# Substitutions in a nanobody against the molybdopterin synthase sulfur carrier subunit

The target is the molybdopterin synthase sulfur carrier subunit from Bacillales.

Target sequence: MNKILFFAHLRDEVGEESVQLEVAGKTVAEVKAIVAEQYKVAKLDTAMTAINEEFAPNEEVIQDGDVIALIPPVSGG

Starting nanobody, numbered sequentially rather than by an antibody scheme: QVQLQESGGGLVQAGGSLRLSCAASGRTDSIYAMGWFRQAPGKEREFVATVRWSDGKTVYADFVKGRFTLSRDNAKNMVYLQMNSLKPEDTAVYYCGARKYPVPAYIPEFYDYWGQGTQVTVSS

Computed backbone of the complex, before any changes:
């Protein structure tokens, strides 16, 4: 079981600050696809992802108990 | 809901010291970590330091280089930023922030609560 956190406008689109999903063994990219489908959120492929307080690439594999945060790309300016 | 109040800012000569305080009140049991950011005119808010609320583990930005020490008083729901060897480049408004979740500490958008800021001015 994994906690998925949403930030910025993603919170409004999902309607929650967090959800629980069974995604251990999946990649960050797969998690984004699952979330986009289940909560009807567009363009998650460009979202930044953090696993347990560190940013992670789309290829990173989720471990059981990981806390995953999704945030739209932050602007430089 | 959490309210944050900074204090301790002021004018100091280069090489001097200041101690900033941040008092947390309200639903403080929701806090995972607190930290300090700073913002100079025309610049974005910059991470300075963070402390995990439960055990006092600290992380500092690289530019700190041992000059600042962040500490916590559990009994008073306070955090303190001791700033030593201050440089003119440290001039900024310093903001106390709090976050509810275990997320990267250096991204301001991950912080749920902010104080009003306290001005630190370091003269040469």
């Amino acid at each position: 079981m994994n906690k998925i956190l949403f930030f910025a406008h993603l919170r409004d689109e999902v309607g929650e600050e967090s959800v629980q999903l069974e995604v251990a063994g999946k990649t960050v990219a797969e998690v984004k696809a699952i979330v986009a489908e289940q909560y009807k959120v567009a363009k998650l492929d460009t979202a930044m992802t953090a696993i347990n307080e560190e940013f992670a690439p789309n290829e990173e594999v989720i471990q059981d108990g990981d806390v995953i945060a999704l945030i739209p790309p932050v602007s430089g300016g | 809901q959490v309210q944050l109040q900074e204090s301790g800012g002021g004018l100091v000569q280069a090489g001097g010291s200041l101690r900033l305080s941040c008092a947390a009140s309200g639903r403080t049991d929701s806090i995972y970590a607190m930290g300090w950011f700073r913002q100079a005119p025309g610049k974005e808010r910059e991470f300075v330091a963070t402390v995990r609320w439960s055990d006092g583990k600290t992380v500092y930005a690289d530019f700190v280089k041992g000059r600042f020490t962040l500490s916590r008083d559990n009994a008073k729901n306070m955090v303190y930023l001791q700033m030593n060897s201050l440089k003119p480049e440290d001039t900024a408004v310093y903001y106390c922030g709090a976050r509810k979740y275990p997320v990267p500490a250096y991204i301001p958008e991950f912080y749920d609560y902010w104080g009003q800021g306290t001005q630190v001015t370091v003269s040469s």

All structures and binding effects described here come from computational prediction, not laboratory measurement.

## Y32N

The binder's Tyr32, in CDR1, hydrogen-bonds to target Glu53 and rests against it. Y32N is predicted to weaken binding relative to the parent sequence, meaning the best design so far. No reliable pose emerges, but asparagine may be too short to replace the ring and its hydroxyl.

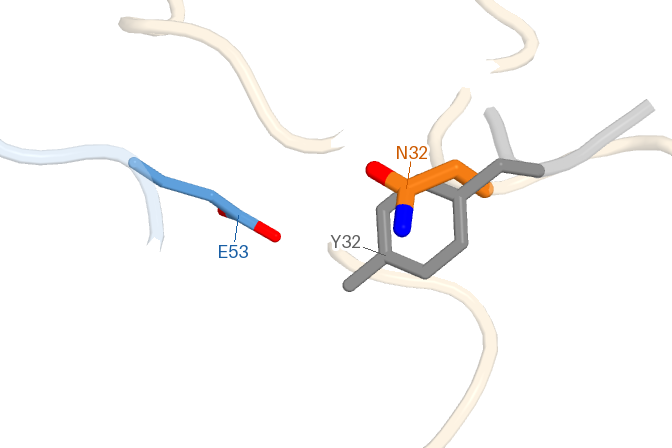
Y32N with target Glu53, showing the old side chain in gray, the new in orange and the target's residues in blue. Throughout, dashed lines are the polar contacts of just the one model drawn; some don't hold up in repeat predictions, and the text doesn't count them.

## P104F

Pro104, in CDR3, nestles against target Ala50, Glu53, Glu54 and Phe55. The P104F variant is modelled to engage the target far less strongly than the parent sequence. Its placement is uncertain; phenylalanine may be too bulky, and it lacks proline's restraint on the backbone.

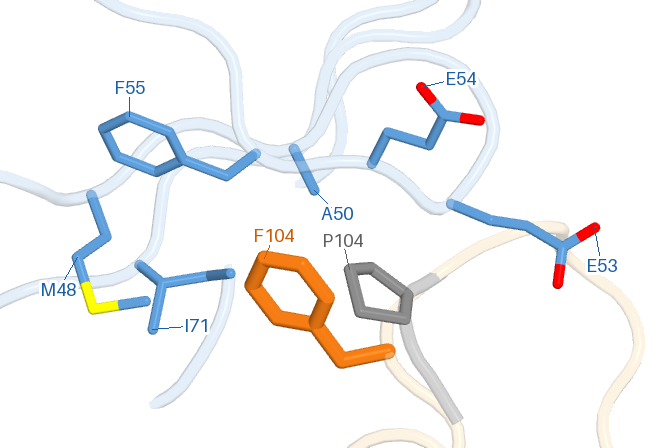
P104F with target Met48, Ala50, Glu53, Glu54, Phe55 and Ile71.

## P104K

Lysine replaces the same proline, beside target Glu53 and Glu54. Following P104K, the complex shows greatly impaired predicted binding. There is no dependable pose. Nearby acids might seem to invite a positive charge, but the site probably prefers compact nonpolar packing.

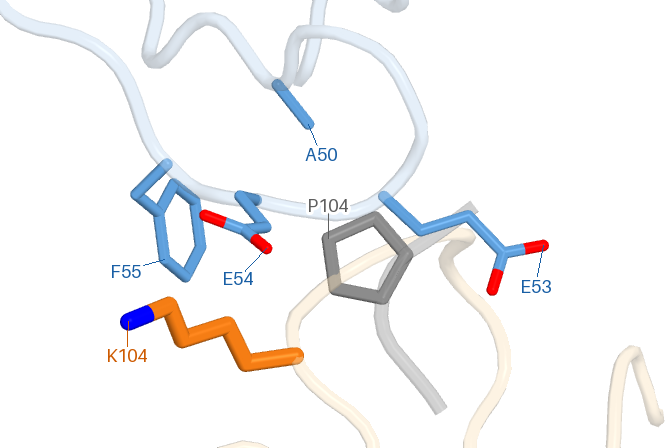
P104K with target Ala50, Glu53, Glu54 and Phe55.

## K100R + A105P + E109L + F110V

In CDR3, Lys100 forms a salt bridge with target Glu17, and Ala105 has no steady contact. Glu109 touches target Ile71 and Val74, while Phe110 meets target Phe7, Phe55 and Ile71. Together, these substitutions raise predicted binding, and the variant becomes the parent sequence.

Arg100 keeps the salt bridge, though near the target's like-charged Arg11, and Pro105 makes no steady contact. Leu109 and Val110 both lie against target Phe7 and Ile71. Elsewhere, binder Ile107 gains target Met48, and binder Pro102 loses target Val67. Removing a charge from a hydrophobic patch or stiffening the loop could help, but no single substitution can be credited.

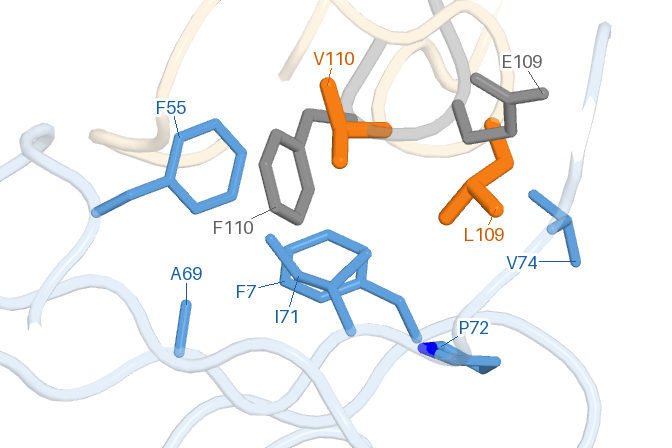
F110V and E109L with target Phe7, Phe55, Ala69, Ile71, Pro72 and Val74.

## P104S

Serine replaces Pro104, which still sits against target Ala50, Glu53, Glu54 and Phe55. With P104S, the binder is expected to grip the target much less well. The model cannot place it confidently. Small size is apparently not enough without proline's rigidity and nonpolar surface.

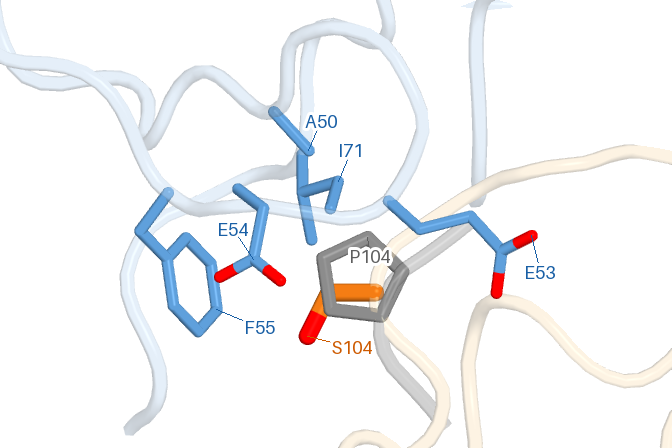
P104S with target Ala50, Glu53, Glu54, Phe55 and Ile71.

## P104K + I107M + P108R + V110M

Alongside Pro104, this variant changes Ile107, which touches target Met48 and Phe55; Pro108, which lacks a steady contact; and Val110, which meets target Phe7 and Ile71. The predicted interface is far worse than that of the parent sequence, and no trustworthy pose results. P104K was very damaging alone and could explain this, so the other substitutions cannot be judged.

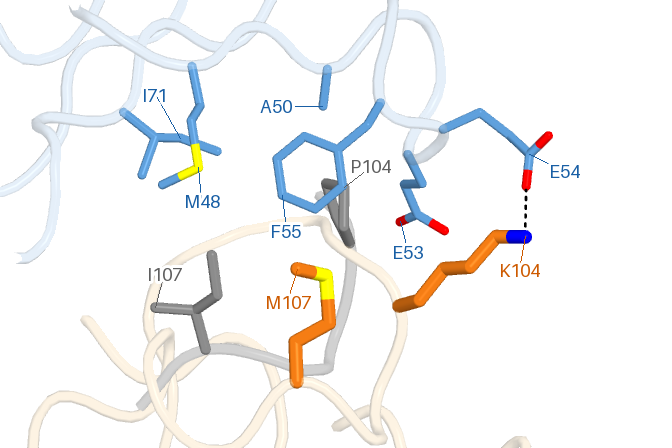
P104K and I107M with target Met48, Ala50, Glu53, Glu54, Phe55 and Ile71.

## I107E

The binder's Ile107 lies on target Met48 and Phe55. I107E weakens predicted binding. Glu107 retains Met48 but loses Phe55, and a carboxylate is probably costly to shield from water on this hydrophobic surface.

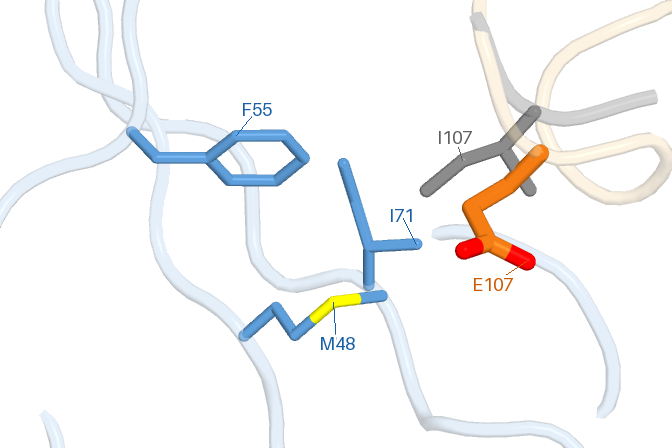
I107E with target Met48, Phe55 and Ile71.

## V103G

Val103, in CDR3, presses against target Phe7. The V103G variant is computed to engage the target less strongly than the parent sequence.

Gly103 only grazes target Glu53. Binder Tyr101 gains packing against target Glu17, and Pro104 trades target Glu54 for Ile71. The binder also loses Arg52's salt bridge to target Glu53 and Ile107's contact with target Met48. Glycine likely both removes hydrophobic contact and loosens the loop.

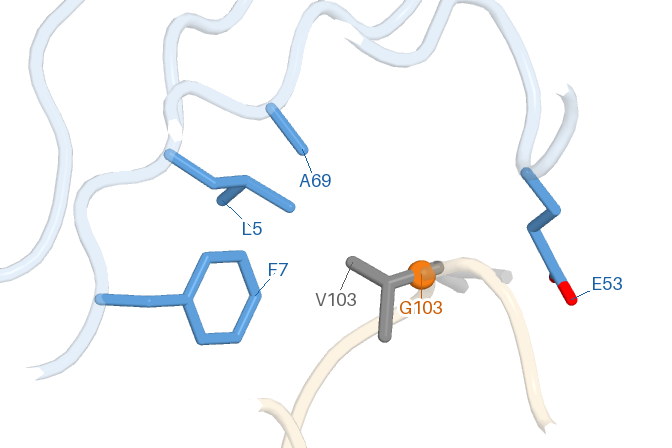
V103G with target Leu5, Phe7, Glu53 and Ala69.

## P104I

Isoleucine takes Pro104's place against target Ala50, Glu53, Glu54 and Phe55. Following P104I, modelled binding is impaired. Ile104 keeps these contacts except Glu53. The loss is milder than with phenylalanine, lysine or serine, suggesting that an aliphatic side chain partly substitutes for proline.

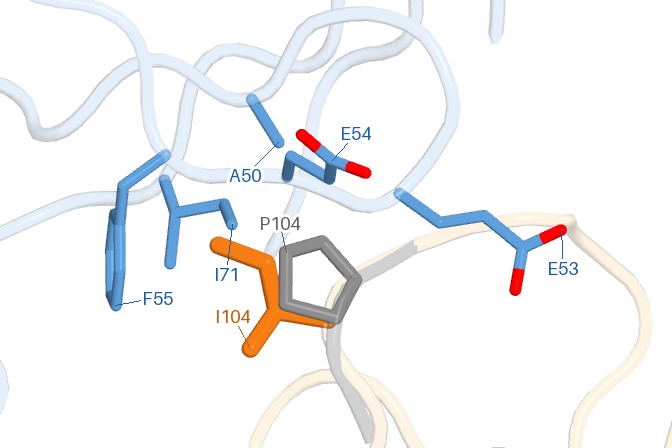
P104I with target Ala50, Glu53, Glu54, Phe55 and Ile71.

## Y32P

Proline replaces the CDR1 tyrosine that hydrogen-bonds to target Glu53. Predicted binding with Y32P is down against the parent sequence. Pro32 makes no steady target contact. As with asparagine, tyrosine's reach is probably missed, and proline cannot donate a hydrogen bond.

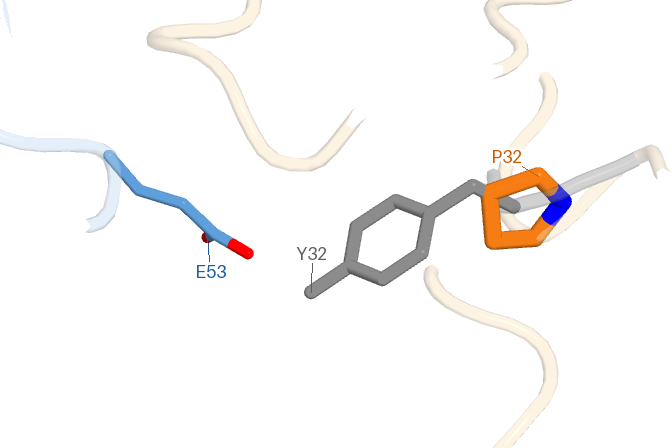
Y32P with target Glu53.

## P104L

Leucine now replaces Pro104 in its site between target Ala50 and Phe55. With P104L, the binder's expected grip is worse. Leu104 loses target Glu53 but adds Met48 and Ile71, while binder Val103 gains target Ala69. Wider contact does not compensate, perhaps because proline's ring sets the loop's shape.

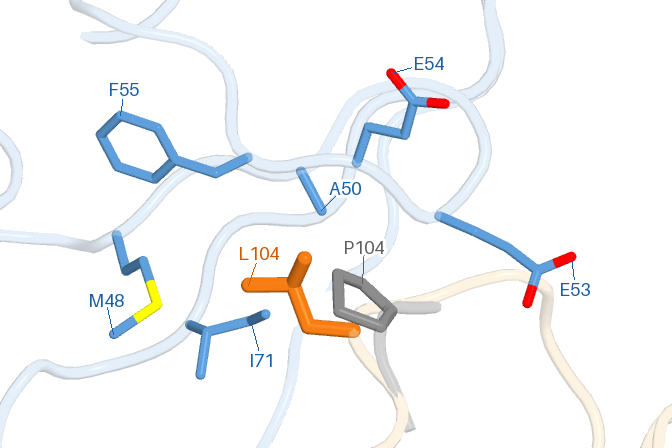
P104L with target Met48, Ala50, Glu53, Glu54, Phe55 and Ile71.

## Y101M

In the parent sequence, CDR3 Tyr101 lies against target Leu5 and Phe7 and hydrogen-bonds to target Glu17. The interface with Y101M is predicted to be better, and the substitution is carried forward.

Met101 touches all three residues without the hydrogen bond, and binder Pro102 gains target Leu5. Flexible methionine may fit this hydrophobic strand surface better, while an exposed hydrogen bond can be worth little because water competes for it.

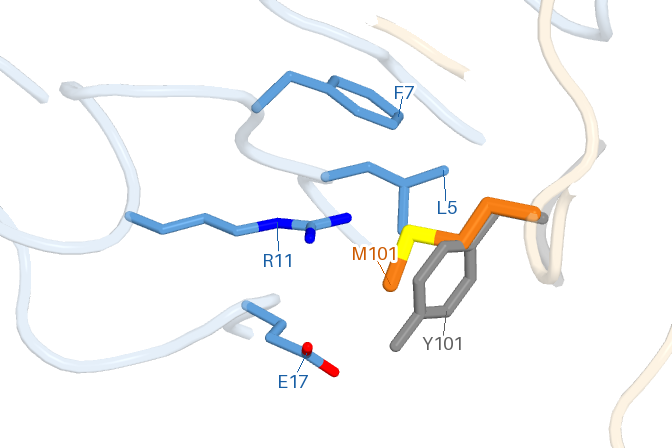
Y101M with target Leu5, Phe7, Arg11 and Glu17.

## I107L

The binder's Ile107 now contacts target Met48 and Val74. I107L strengthens predicted binding and joins the parent sequence. Leu107 keeps only Val74, and binder Val110 loses target Ile71. The contacts do not explain the gain, although leucine, unlike glutamate, keeps this position nonpolar.

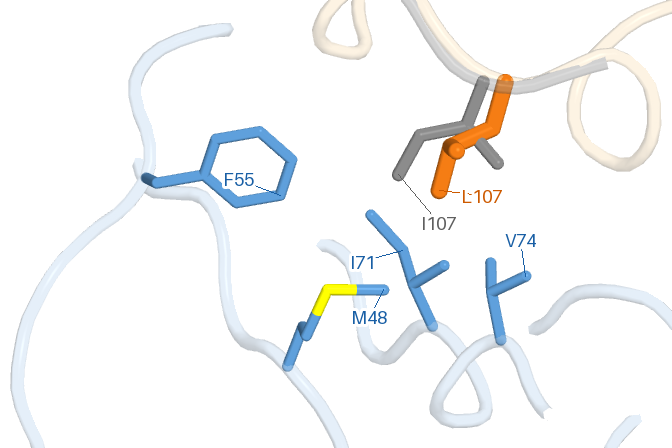
I107L with target Met48, Phe55, Ile71 and Val74.

## D112G

Asp112, late in CDR3, forms a salt bridge with target Arg11. The D112G variant is expected to engage the target far less strongly than the parent sequence.

Gly112 has no steady contact. Binder Leu109 regains target Phe7, but binder Arg99 loses its salt bridge to target Glu53. The aspartate probably both anchors the binder and helps organize the loop.

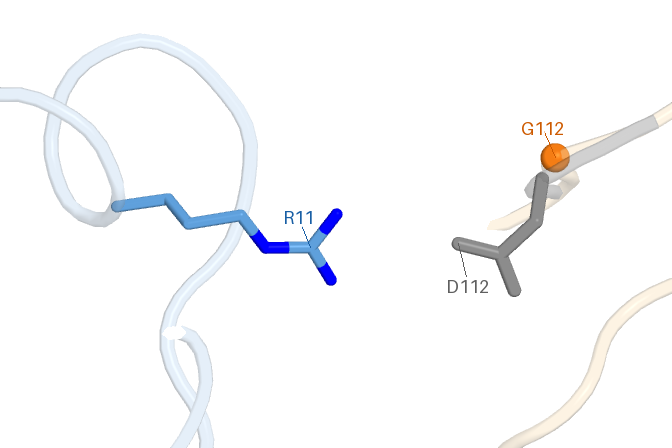
D112G with target Arg11.

## Y32R + M101Y + P102L + P104R

Binder residues Tyr32, Pro102 and Pro104 all touch target Glu53. Pro102 also meets target Leu5, and Met101 covers target Leu5, Phe7 and Glu17. Following these substitutions, predicted binding is severely impaired. No credible pose is found. Losing Pro104 is a plausible cause, given the earlier variants, but the effects cannot be separated.

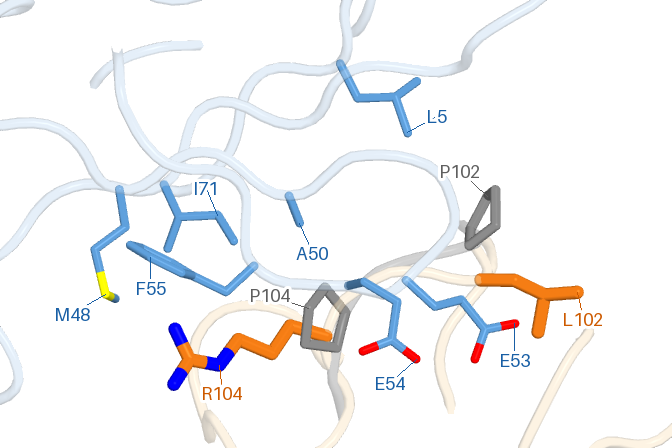
P104R and P102L with target Leu5, Met48, Ala50, Glu53, Glu54, Phe55 and Ile71.

## M101Y

This substitution alone restores tyrosine where Met101 contacts target Leu5, Phe7 and Glu17. Computed binding is down against the parent sequence.

Tyr101 keeps Leu5 and Phe7 and recovers the Glu17 hydrogen bond. However, binder Arg99 loses its salt bridge to target Glu53, Pro102 loses target Leu5, and Val103 loses target Ile71. The rigid ring may displace neighboring residues, consistent with the earlier preference for methionine.

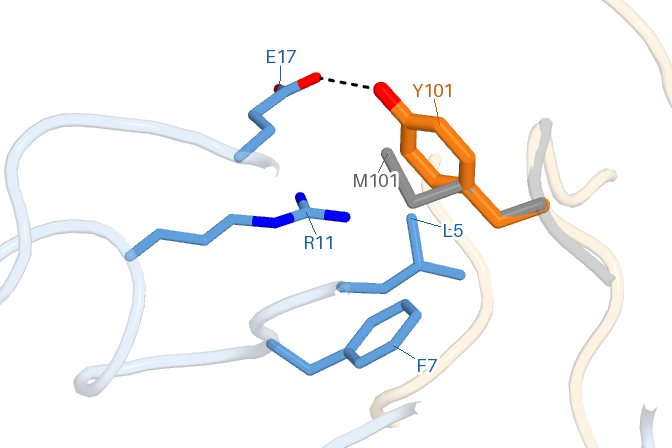
M101Y with target Leu5, Phe7, Arg11 and Glu17.

## What this target wants from a binder

The best design carries K100R + Y101M + A105P + I107L + E109L + F110V. Its modelled interface is confident, and its predicted binding is far better than that of the starting nanobody.

Final sequence: QVQLQESGGGLVQAGGSLRLSCAASGRTDSIYAMGWFRQAPGKEREFVATVRWSDGKTVYADFVKGRFTLSRDNAKNMVYLQMNSLKPEDTAVYYCGARRMPVPPYLPLVYDYWGQGTQVTVSS

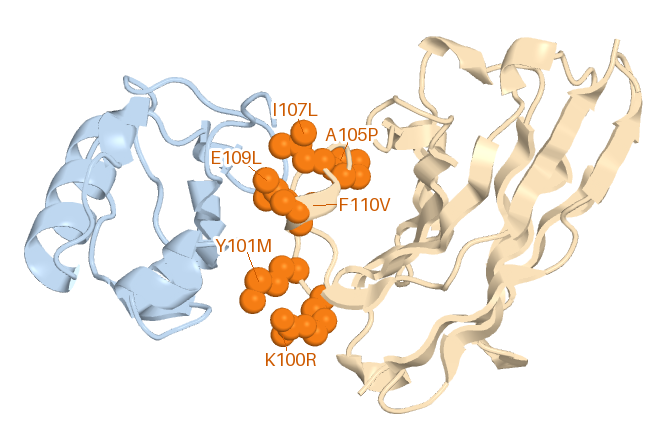
The final complex, with the target pale blue, the binder pale orange and side chains that differ from the start as orange spheres.

The predictions favor a CDR3 that lays nonpolar side chains across the target's hydrophobic surface. Proline at binder position 104, against target Ala50, Glu53, Glu54 and Phe55, outperforms every replacement tried. Met101 and Val103 suit the patch around target Phe7, which Val110 also touches, and Leu107 suits target Val74. Binder Pro102 and Tyr106 add contact with target Leu5 and Phe55, respectively.

The modelled interface also pairs complementary polar groups. Binder Asp112 meets target Arg11, and binder Arg100 meets target Glu17. Target Glu53 receives a hydrogen bond from binder Tyr32 and salt bridges from binder Arg52 and Arg99.

The predictions argue against replacing Pro104, shortening Tyr32, putting glycine at 103 or 112, or placing an acid at 107. They also suggest that fit matters more than an extra contact or hydrogen bond.